# Study Guide: Two Helices Against a LytTR-Family Domain

The target is a LytTR family DNA-binding domain-containing protein from the bacterium Aquimarina; domains of this family are typically found in bacterial transcription regulators. Every structure here is computed, and the effect of each substitution is inferred from how convincing its modelled interface looks, not measured. Whether any of these designs really binds is unknown.

Target sequence: MAYFYIDTGIVKAITLENKAYIIDKKLEDIEDELDPEVFNRVNRQFIIHKIAISTIKQYFNGKLIVNITPIAKERIVVSKAKATAFKKWVDL

The binder is a minibinder of 67 residues, two helices joined by a glycine-rich loop.

Starting design: SPSIMEILLIEFNKELKKMLKAAKKGGGGYSRKQIKRIKKAIKSNAKQIKRLKKRRKRRKKSKKKSA

Predicted structure:
């Protein structure tokens, strides 16, 4: 999986080849099953794999935009509060 | 029968191994950092698959005990 996300109440896993699979689990339960060294709960909508990250851009008010491959339907925003920890996690 | 998570992790591991092969050929512009991340991801994936297989086997053992 490149990432997991919730779309209109439906949780999906997206592969590196951009194939989508419905997962009958909450994102918090999926997060608990995954290795935090390589997966990160970026925000309420997204869990991403480290290798999927293409670029990380500064966004207003100390937030970050994370661009991944394959491209997600929505922008992936990291809050100001989580930005420093996220950057450190990326470098590990 | 394996769960959807187990199936997807197995397929993900196959894709990661393909990426590693491409990186070793030198045609993809992969940095040393990216290669390290791919290798780490393969190891992490294998551990998670093992964990899920163990849980499935425990469930089968529990069913046998209750009969």
């Amino acid at each position: 999986m490149a990432y997991f996300y919730i779309d209109t109440g439906i949780v999906k896993a997206i592969t590196l080849e951009n194939k989508a699979y419905i997962i009958d689990k909450k994102l918090e339960d999926i997060e608990d099953e995954l290795d935090p060294e390589v997966f990160n709960r970026v925000n309420r909508q997204f869990i991403i794999h480290k290798i999927a990250i293409s670029t990380i851009k500064q966004y207003f008010n100390g937030k970050l935009i994370v661009n991944i491959t394959p491209i997600a339907k929505e922008r992936i925003v990291v809050s100001k509060a989580k930005a420093t920890a996220f950057k450190k996690w990326v470098d590990l | 029968s394996p769960s959807i998570m187990e199936i997807l992790l197995i397929e993900f591991n196959k894709e990661l191994k393909k990426m590693l092969k491409a990186a070793k050929k030198g045609g993809g512009g992969y940095s040393r950092k990216q290669i390290k991340r791919i290798k780490k991801a393969i190891k992490s994936n294998a551990k998670q698959i093992k964990r899920l297989k163990k849980r499935r086997k425990r469930r089968k053992k529990s069913k046998k005990k209750s009969a």

The site on the target mixes two kinds of surface. One is greasy, with M1, F4, L16, Y21, I23, I30, L34, V38, F39 and I51. The other is charged: E17, E33, D35 and E37 are acidic, while K25 and K50 are basic. Each mutant below is made from the running best, which at first is the starting design.

Trial 1. Problem: On helix 2 of the binder, the substitution R37L replaces a long, charged side chain with a shorter, greasy one. What happens to binding? Solution: The mutant is predicted to bind more tightly, and it becomes the running best. R37 lies against the target's K50 and hydrogen-bonds to the backbone of V90. L37 gives up that bond but rests on both K50 and I51. A likely reason is that leucine suits greasy I51 and takes a positive charge away from K50.

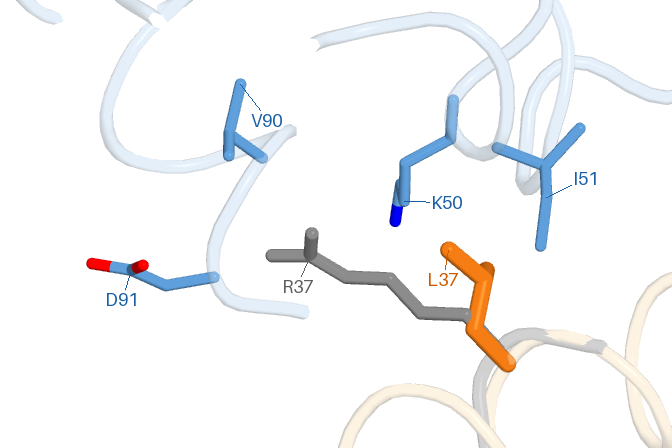
Close-up of R37L with the target's K50, I51, V90 and D91; the old side chain is gray, the new one orange and the target blue. Each close-up shows one of several predicted models, with close polar atoms joined by dashes; only those that persist from model to model count as bonds in the text.

Trial 2. Problem: Three substitutions arrive together: E15R on helix 1, and I38W and S44K on helix 2. Does the added positive charge help beside an acidic target? Solution: Binding is predicted to be far weaker, so the running best stays. The contacts alone would not suggest this. E15 sits near the target's E17, like charge to like, whereas R15 forms a salt bridge with it. K44 replaces a hydrogen bond to D35 with salt bridges to D35 and E37, and W38 still touches I51. The bulk of tryptophan may be a burden, but the trial cannot separate the three.

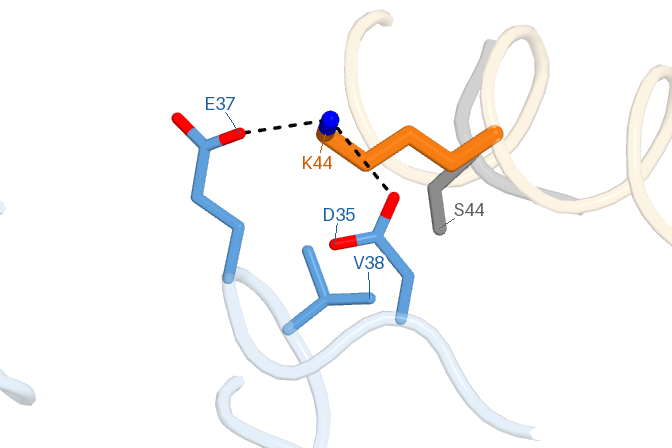
Close-up of S44K with the target's D35, E37 and V38.

Trial 3. Problem: F12Q, on helix 1, is a single substitution that exchanges an aromatic ring for a polar amide. Can the amide do the ring's job? Solution: This mutant is predicted to bind more weakly and is set aside. F12 covers the target's M1, L16, H49 and I51. Q12 keeps only M1, adding a hydrogen bond to its backbone. Since nothing else changes, the loss belongs to this position, probably because a polar side chain is a poor match for greasy neighbors.

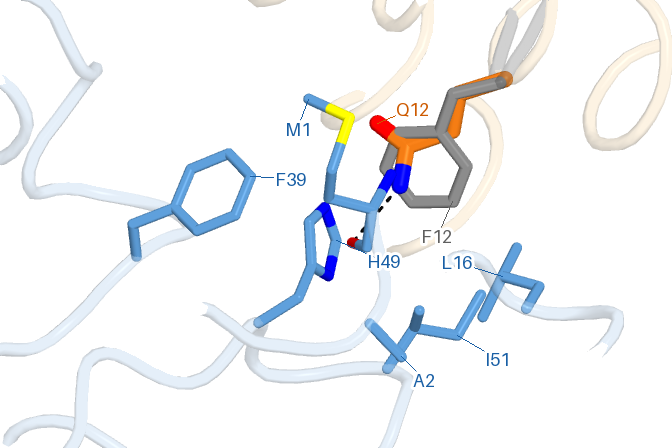
Close-up of F12Q with the target's M1, L16, F39, H49 and I51.

Trial 4. Problem: L9M and F12I on helix 1 join A41L and S44T on helix 2. All four are modest changes of shape; do they add up to much? Solution: They are predicted to impair binding severely, and the running best is kept. Before the change, L9 touches the target's M1, F12 covers M1, L16, H49 and I51, and S44 hydrogen-bonds to D35, while A41 makes only slight contact. The mutant has no dependable modelled placement, so its new contacts cannot be read and no one substitution can be blamed.

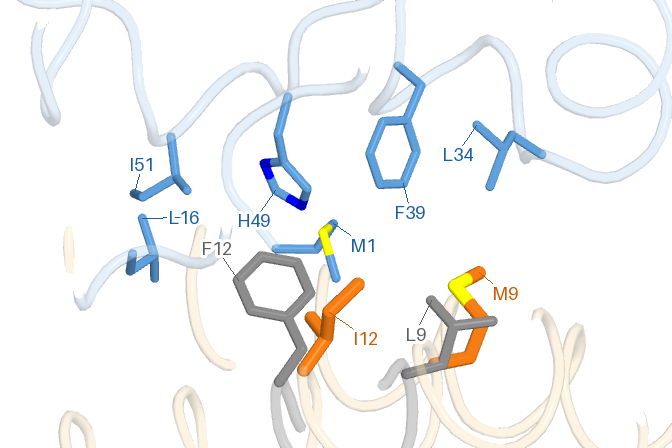
Close-up of F12I and L9M with the target's M1, L16, F39, H49 and I51.

Trial 5. Problem: L9R puts a charge on helix 1, while K33V removes one from helix 2 and I38L reshapes a greasy residue there. How does the trio fare? Solution: Weaker binding is predicted, and the mutant is not carried forward. R9 still lies on the target's M1, and L38 still meets I51. V33, however, loses the salt bridge that K33 makes with D91, and the unchanged K40 loses its own with E37. Missing charge pairs may explain the drop, though the three effects are not separated.

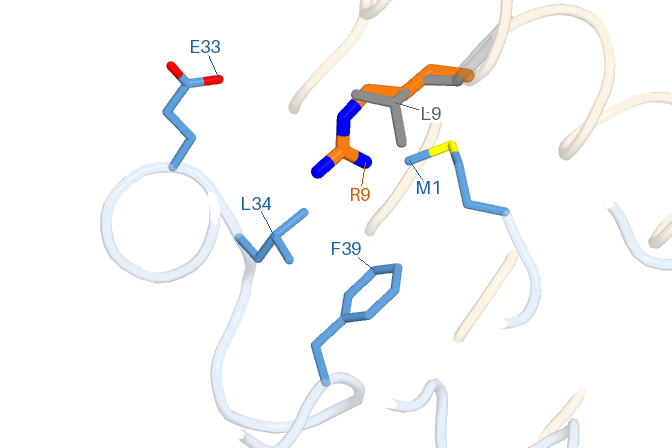
Close-up of L9R with the target's M1, E33, L34 and F39.

Trial 6. Problem: Helix 1 takes L8W, L9V and F12S, and helix 2 takes L52Y. What follows from resizing so many neighbors? Solution: The mutant is predicted to bind far more weakly, leaving the running best in place. L8 originally contacts the target's M1 and Y21, L9 contacts M1, and F12 spans M1, L16, H49 and I51; L52 just grazes E33. No reliable pose emerges afterward. Small, polar S12 could hardly replace the phenylalanine's greasy surface, but the other changes may matter as much.

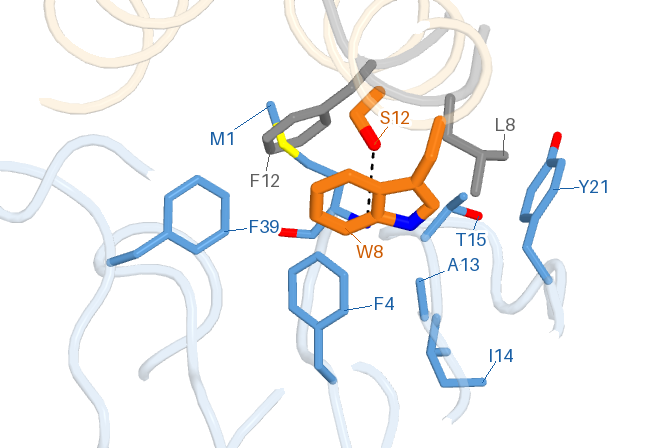
Close-up of L8W and F12S with the target's M1, F4, A13, T15, Y21 and F39.

Trial 7. Problem: M5A trims a side chain on helix 1, while L37Y and L52I alter two leucines on helix 2. Is the interface robust to this? Solution: Binding is predicted to be far weaker, and the running best does not change. M5 fills space against the target's F4 and I23, and L37 lies on K50 and I51. The model does not settle on a trustworthy position for the mutant. Alanine offers much less greasy surface than methionine, a plausible but unisolated cause.

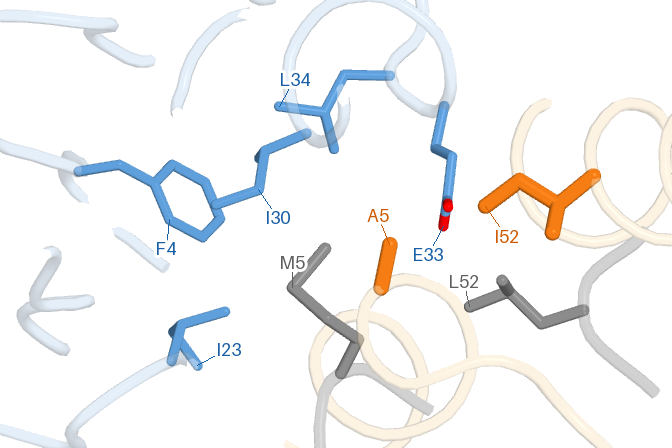
Close-up of M5A and L52I with the target's F4, I23, I30, E33 and L34.

Trial 8. Problem: L8G, alone on helix 1, removes an entire side chain. How much rests on that leucine? Solution: A great deal, it seems: the mutant is predicted to bind far more weakly and is dropped. L8 touches the target's M1 and Y21, and glycine has no side chain with which to do so. The modelled pose is no longer dependable. Lost greasy contact is the simplest inference, and here no other substitution clouds it.

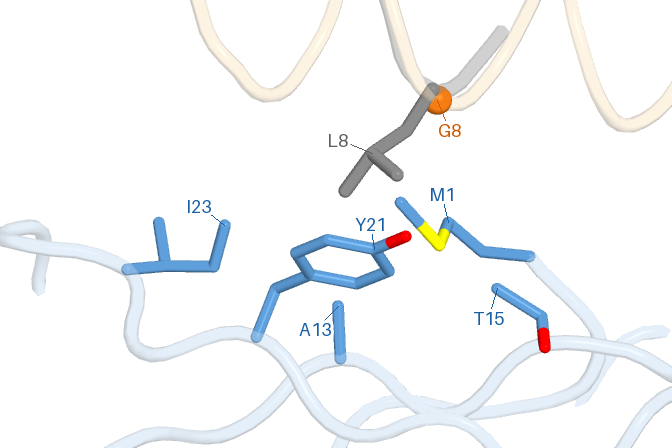
Close-up of L8G with the target's M1, A13, T15, Y21 and I23.

Trial 9. Problem: K18R on helix 1 is combined with K40I, A41S and K47R on helix 2. Two lysines become arginines, and a third becomes greasy. Which way does binding go? Solution: It is predicted to improve, and this mutant is the new running best. K40 gives up a salt bridge with the target's E37 and a hydrogen bond to the backbone of L92, but also its closeness to like-charged K50; I40 still rests on E37. R47 gains a salt bridge with D35, R18 just reaches E17, and S41 stays marginal. The new charge pair may help, though credit cannot be divided.

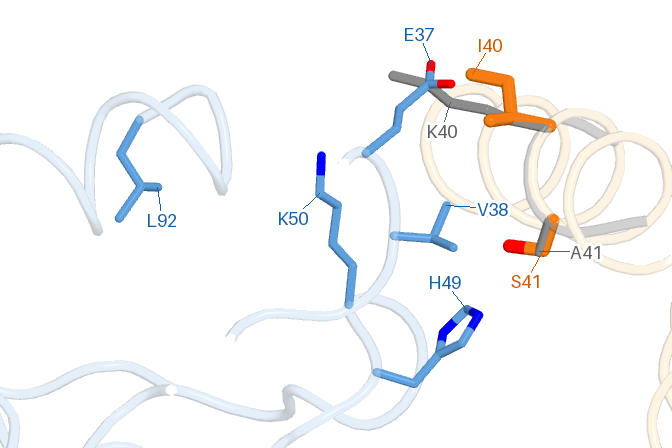
Close-up of K40I and A41S with the target's E37, V38, H49, K50 and L92.

Trial 10. Problem: F12W and E15R change helix 1, and R47H changes helix 2. Does a larger ring at position 12 serve as well? Solution: Not in this company: binding is predicted to be much weaker, and the running best survives. F12 covers the target's M1, L16 and H49, E15 lies on L16 near E17, and R47 holds a salt bridge with D35. The mutant's placement is too uncertain to show what replaces these. Histidine is a weaker partner for an acid than arginine, which may contribute.

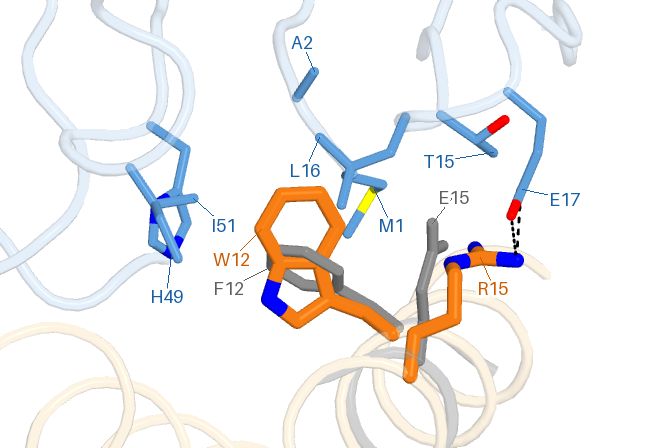
Close-up of F12W and E15R with the target's M1, T15, L16, E17, H49 and I51.

Trial 11. Problem: L8A, F12Y and L16I fall on helix 1, and R55P on helix 2. Can a tyrosine's extra polar group make up for a smaller residue 8? Solution: The mutant is predicted to bind more weakly, so it is discarded. Y12 gains contacts, including hydrogen bonds to the target's H49 and to the backbone of M1, and A8 still reaches M1 and Y21. P55 loses a faint contact with E33, and I4 and I40 lose theirs with I23 and E37. Proline tends to disrupt helices, one possible reason among several.

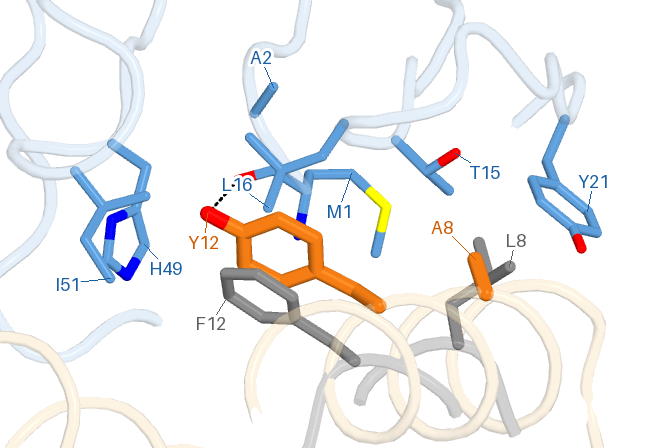
Close-up of F12Y and L8A with the target's M1, A2, T15, L16, Y21 and H49.

Trial 12. Problem: N13L, a single substitution on helix 1, turns a polar residue greasy at a point away from the target. Should it matter? Solution: Yes, by prediction: the mutant binds more tightly and becomes the running best. Neither N13 nor L13 makes a steady contact with the target, so the contacts do not explain the gain. Leucine does favor helices more than asparagine, and a steadier binder is one possibility.

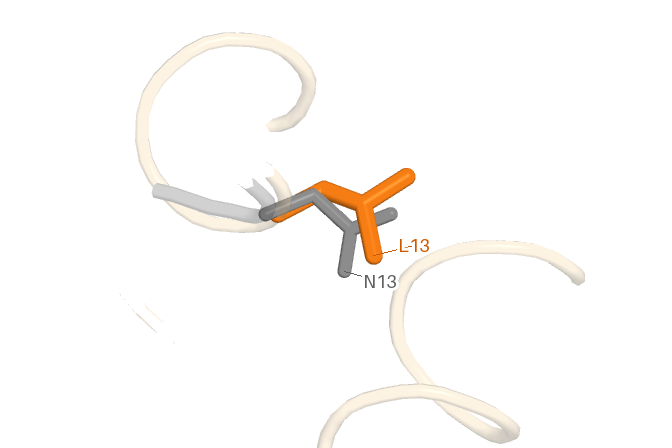
Close-up of N13L; no target residue is close enough to be drawn.

Trial 13. Problem: E15K reverses a charge on helix 1, while L37I and I40V make small greasy swaps on helix 2. What is the net effect? Solution: Binding is predicted to stay about the same, and the running best is retained. K15 trades a like-charge clash for a salt bridge with the target's E17. I37 keeps K50 and I51, and V40 keeps E37. Against that, M19 loses I51 and R47 loses a salt bridge with E37. Gains and losses may roughly cancel.

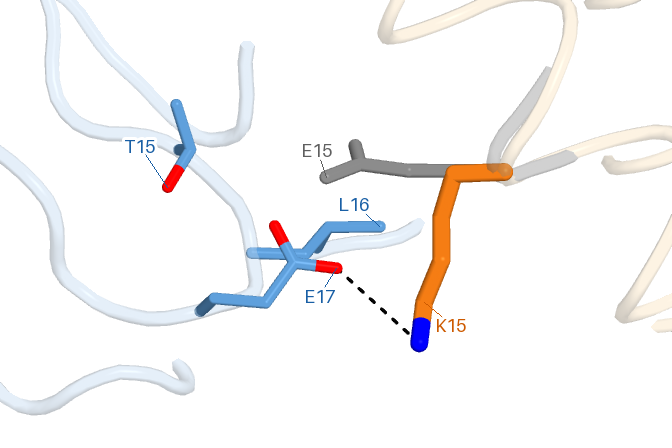
Close-up of E15K with the target's T15, L16 and E17.

Trial 14. Problem: F12L and E15L make helix 1 greasier or reshape it, while I38H and S44G alter helix 2. Is this a good exchange? Solution: It is predicted to impair binding badly, and nothing is carried forward. F12 lies on the target's M1, L16 and H49, I38 on I51, and S44 hydrogen-bonds to D35. The mutant's pose cannot be trusted. Glycine cannot make the serine's side-chain bond, and histidine is a more polar neighbor for I51, but the cause remains shared.

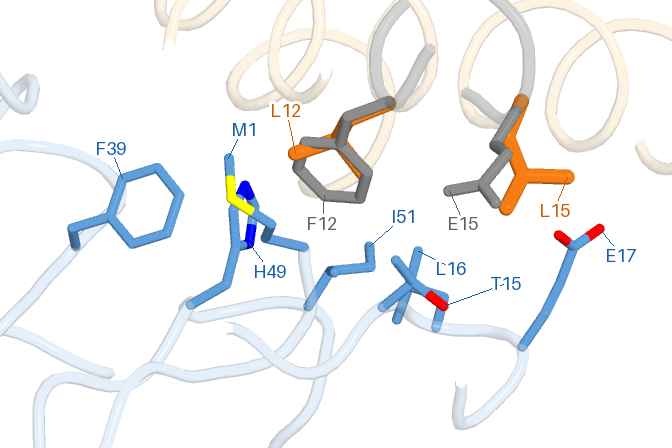
Close-up of F12L and E15L with the target's M1, L16, E17, F39, H49 and I51.

Trial 15. Problem: E11I on helix 1 comes with Q34R and Q48T on helix 2. Does the set strengthen the interface? Solution: Tighter binding is predicted, and the mutant is the new running best. R34 now lies on the target's I51 and hydrogen-bonds to its backbone, where Q34 has no steady contact; I11 brushes Y21. T48 loses the contact with L34 and the bond to the backbone of D35 that Q48 has. Arginine's longer reach may outweigh that loss, though the three are not tested apart.

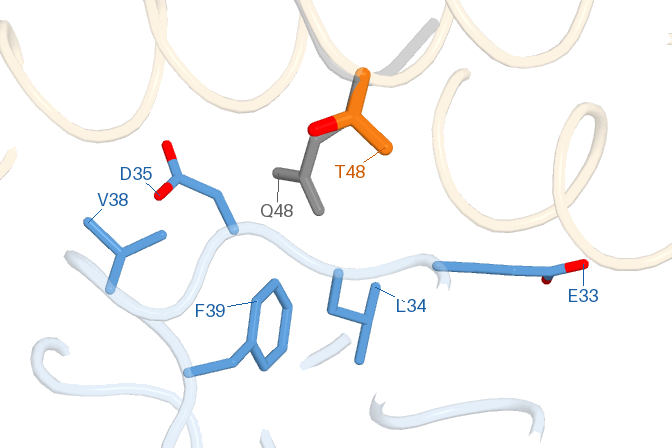
Close-up of Q48T with the target's E33, L34, D35, V38 and F39.

Trial 16. Problem: M5W enlarges a greasy residue on helix 1, and L37H and R51Q make helix 2 less greasy and less charged. Do more contacts mean better binding? Solution: No; binding is predicted to be far weaker, and the running best stands. W5 touches more than M5 does, adding the target's I23, K25 and E33 to F4, I30 and L34. H37 loses I51, and Q51 loses R51's hydrogen bond to the backbone of E33. Those losses may count, but the contacts do not fully explain so large a fall.

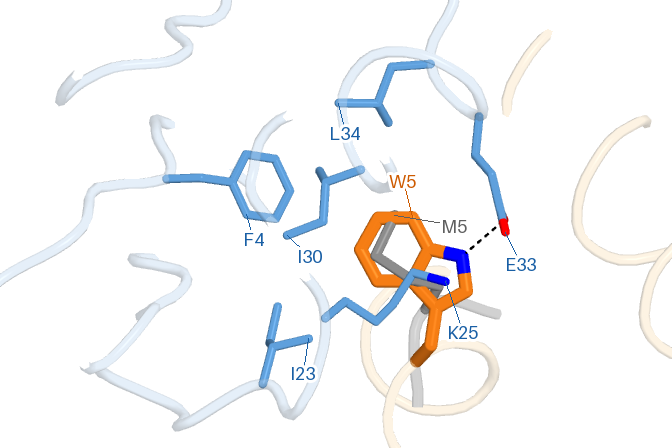
Close-up of M5W with the target's F4, I23, K25, I30, E33 and L34.

Trial 17. Problem: F12L and M19L adjust helix 1, and S44Y adds a ring to helix 2. How does this version compare? Solution: It is predicted to bind about as well as the running best, which is therefore kept. L12 leaves the target's H49 and I51 but keeps M1 and L16 and gains F39. L19 only grazes I51. Y44 loses the hydrogen bond to D35 yet reaches E37 and V38. Leucine remains greasy, which may be why the change at 12 is tolerated here.

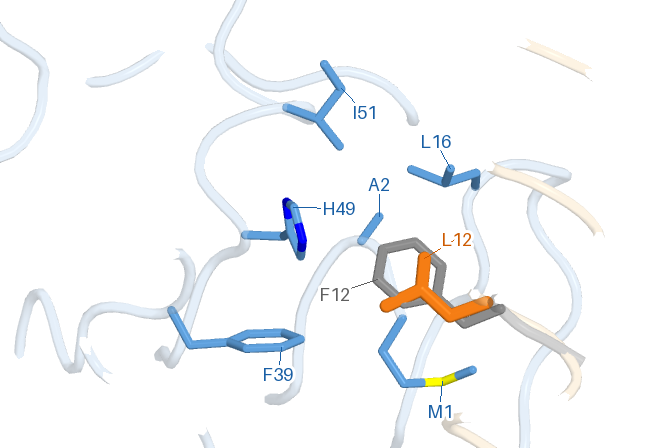
Close-up of F12L with the target's M1, L16, F39, H49 and I51.

Trial 18. Problem: F12L on helix 1 now comes with N45T and S62A on helix 2. Is the result any different? Solution: The mutant is predicted to bind more tightly, and it replaces the running best. L12 rests on the target's L16 and F39, having left M1, H49 and I51. Nearby, M5 gains K25, E15 gains E17 and L16 gains I51. Positions 45 and 62 have no steady contact before or after. A smaller leucine may let its neighbors settle closer, but the credit stays shared.

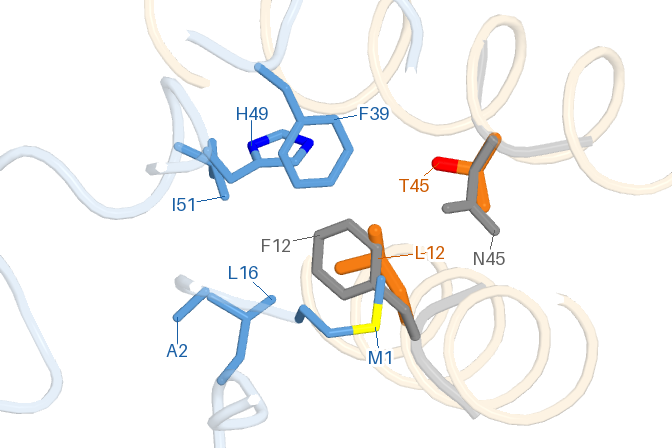
Close-up of F12L and N45T with the target's M1, L16, F39, H49 and I51.

The overall best is this last mutant, predicted to bind far more tightly than the starting design.

Final design: SPSIMEILLIILLKELKRMLKAAKKGGGGYSRKRIKLIKISIKSTARTIKRLKKRRKRRKKAKKKSA

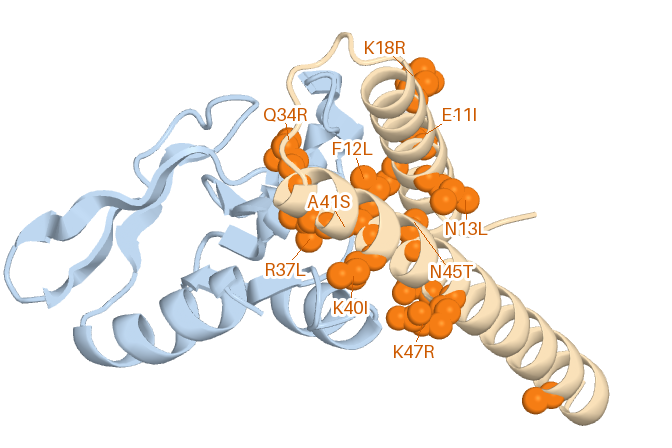
The whole final complex, target pale blue and binder pale orange, with the side chains that differ from the start as orange spheres.

What does this target want from a binder? The predictions favor a greasy face on helix 1, where M5, L8, L9, L12, L16 and M19 meet the target's M1, F4, Y21, I23, L34, F39 and I51. Position 8 needs a real side chain, as glycine alone is costly. Position 12 needs a greasy one: glutamine alone hurts, and leucine can serve, though it also appears in one far weaker group. On helix 2, leucine at 37 is favored over arginine beside K50 and I51.

Around that core, the predictions favor arginines facing acids: R18 by E17, R47 by D35 and E37, and R55 by E33. R34 and R51 instead bond to the target's backbone. Still, positive charge is no cure-all, since E15R and S44K occur only in far weaker groups. S44, bonded to D35, is best left alone; tyrosine there was merely neutral in company. Crowding in several changes at the greasy core is a risk, and extra contacts do not guarantee a gain. Finally, N13L suggests that residues off the interface deserve attention too.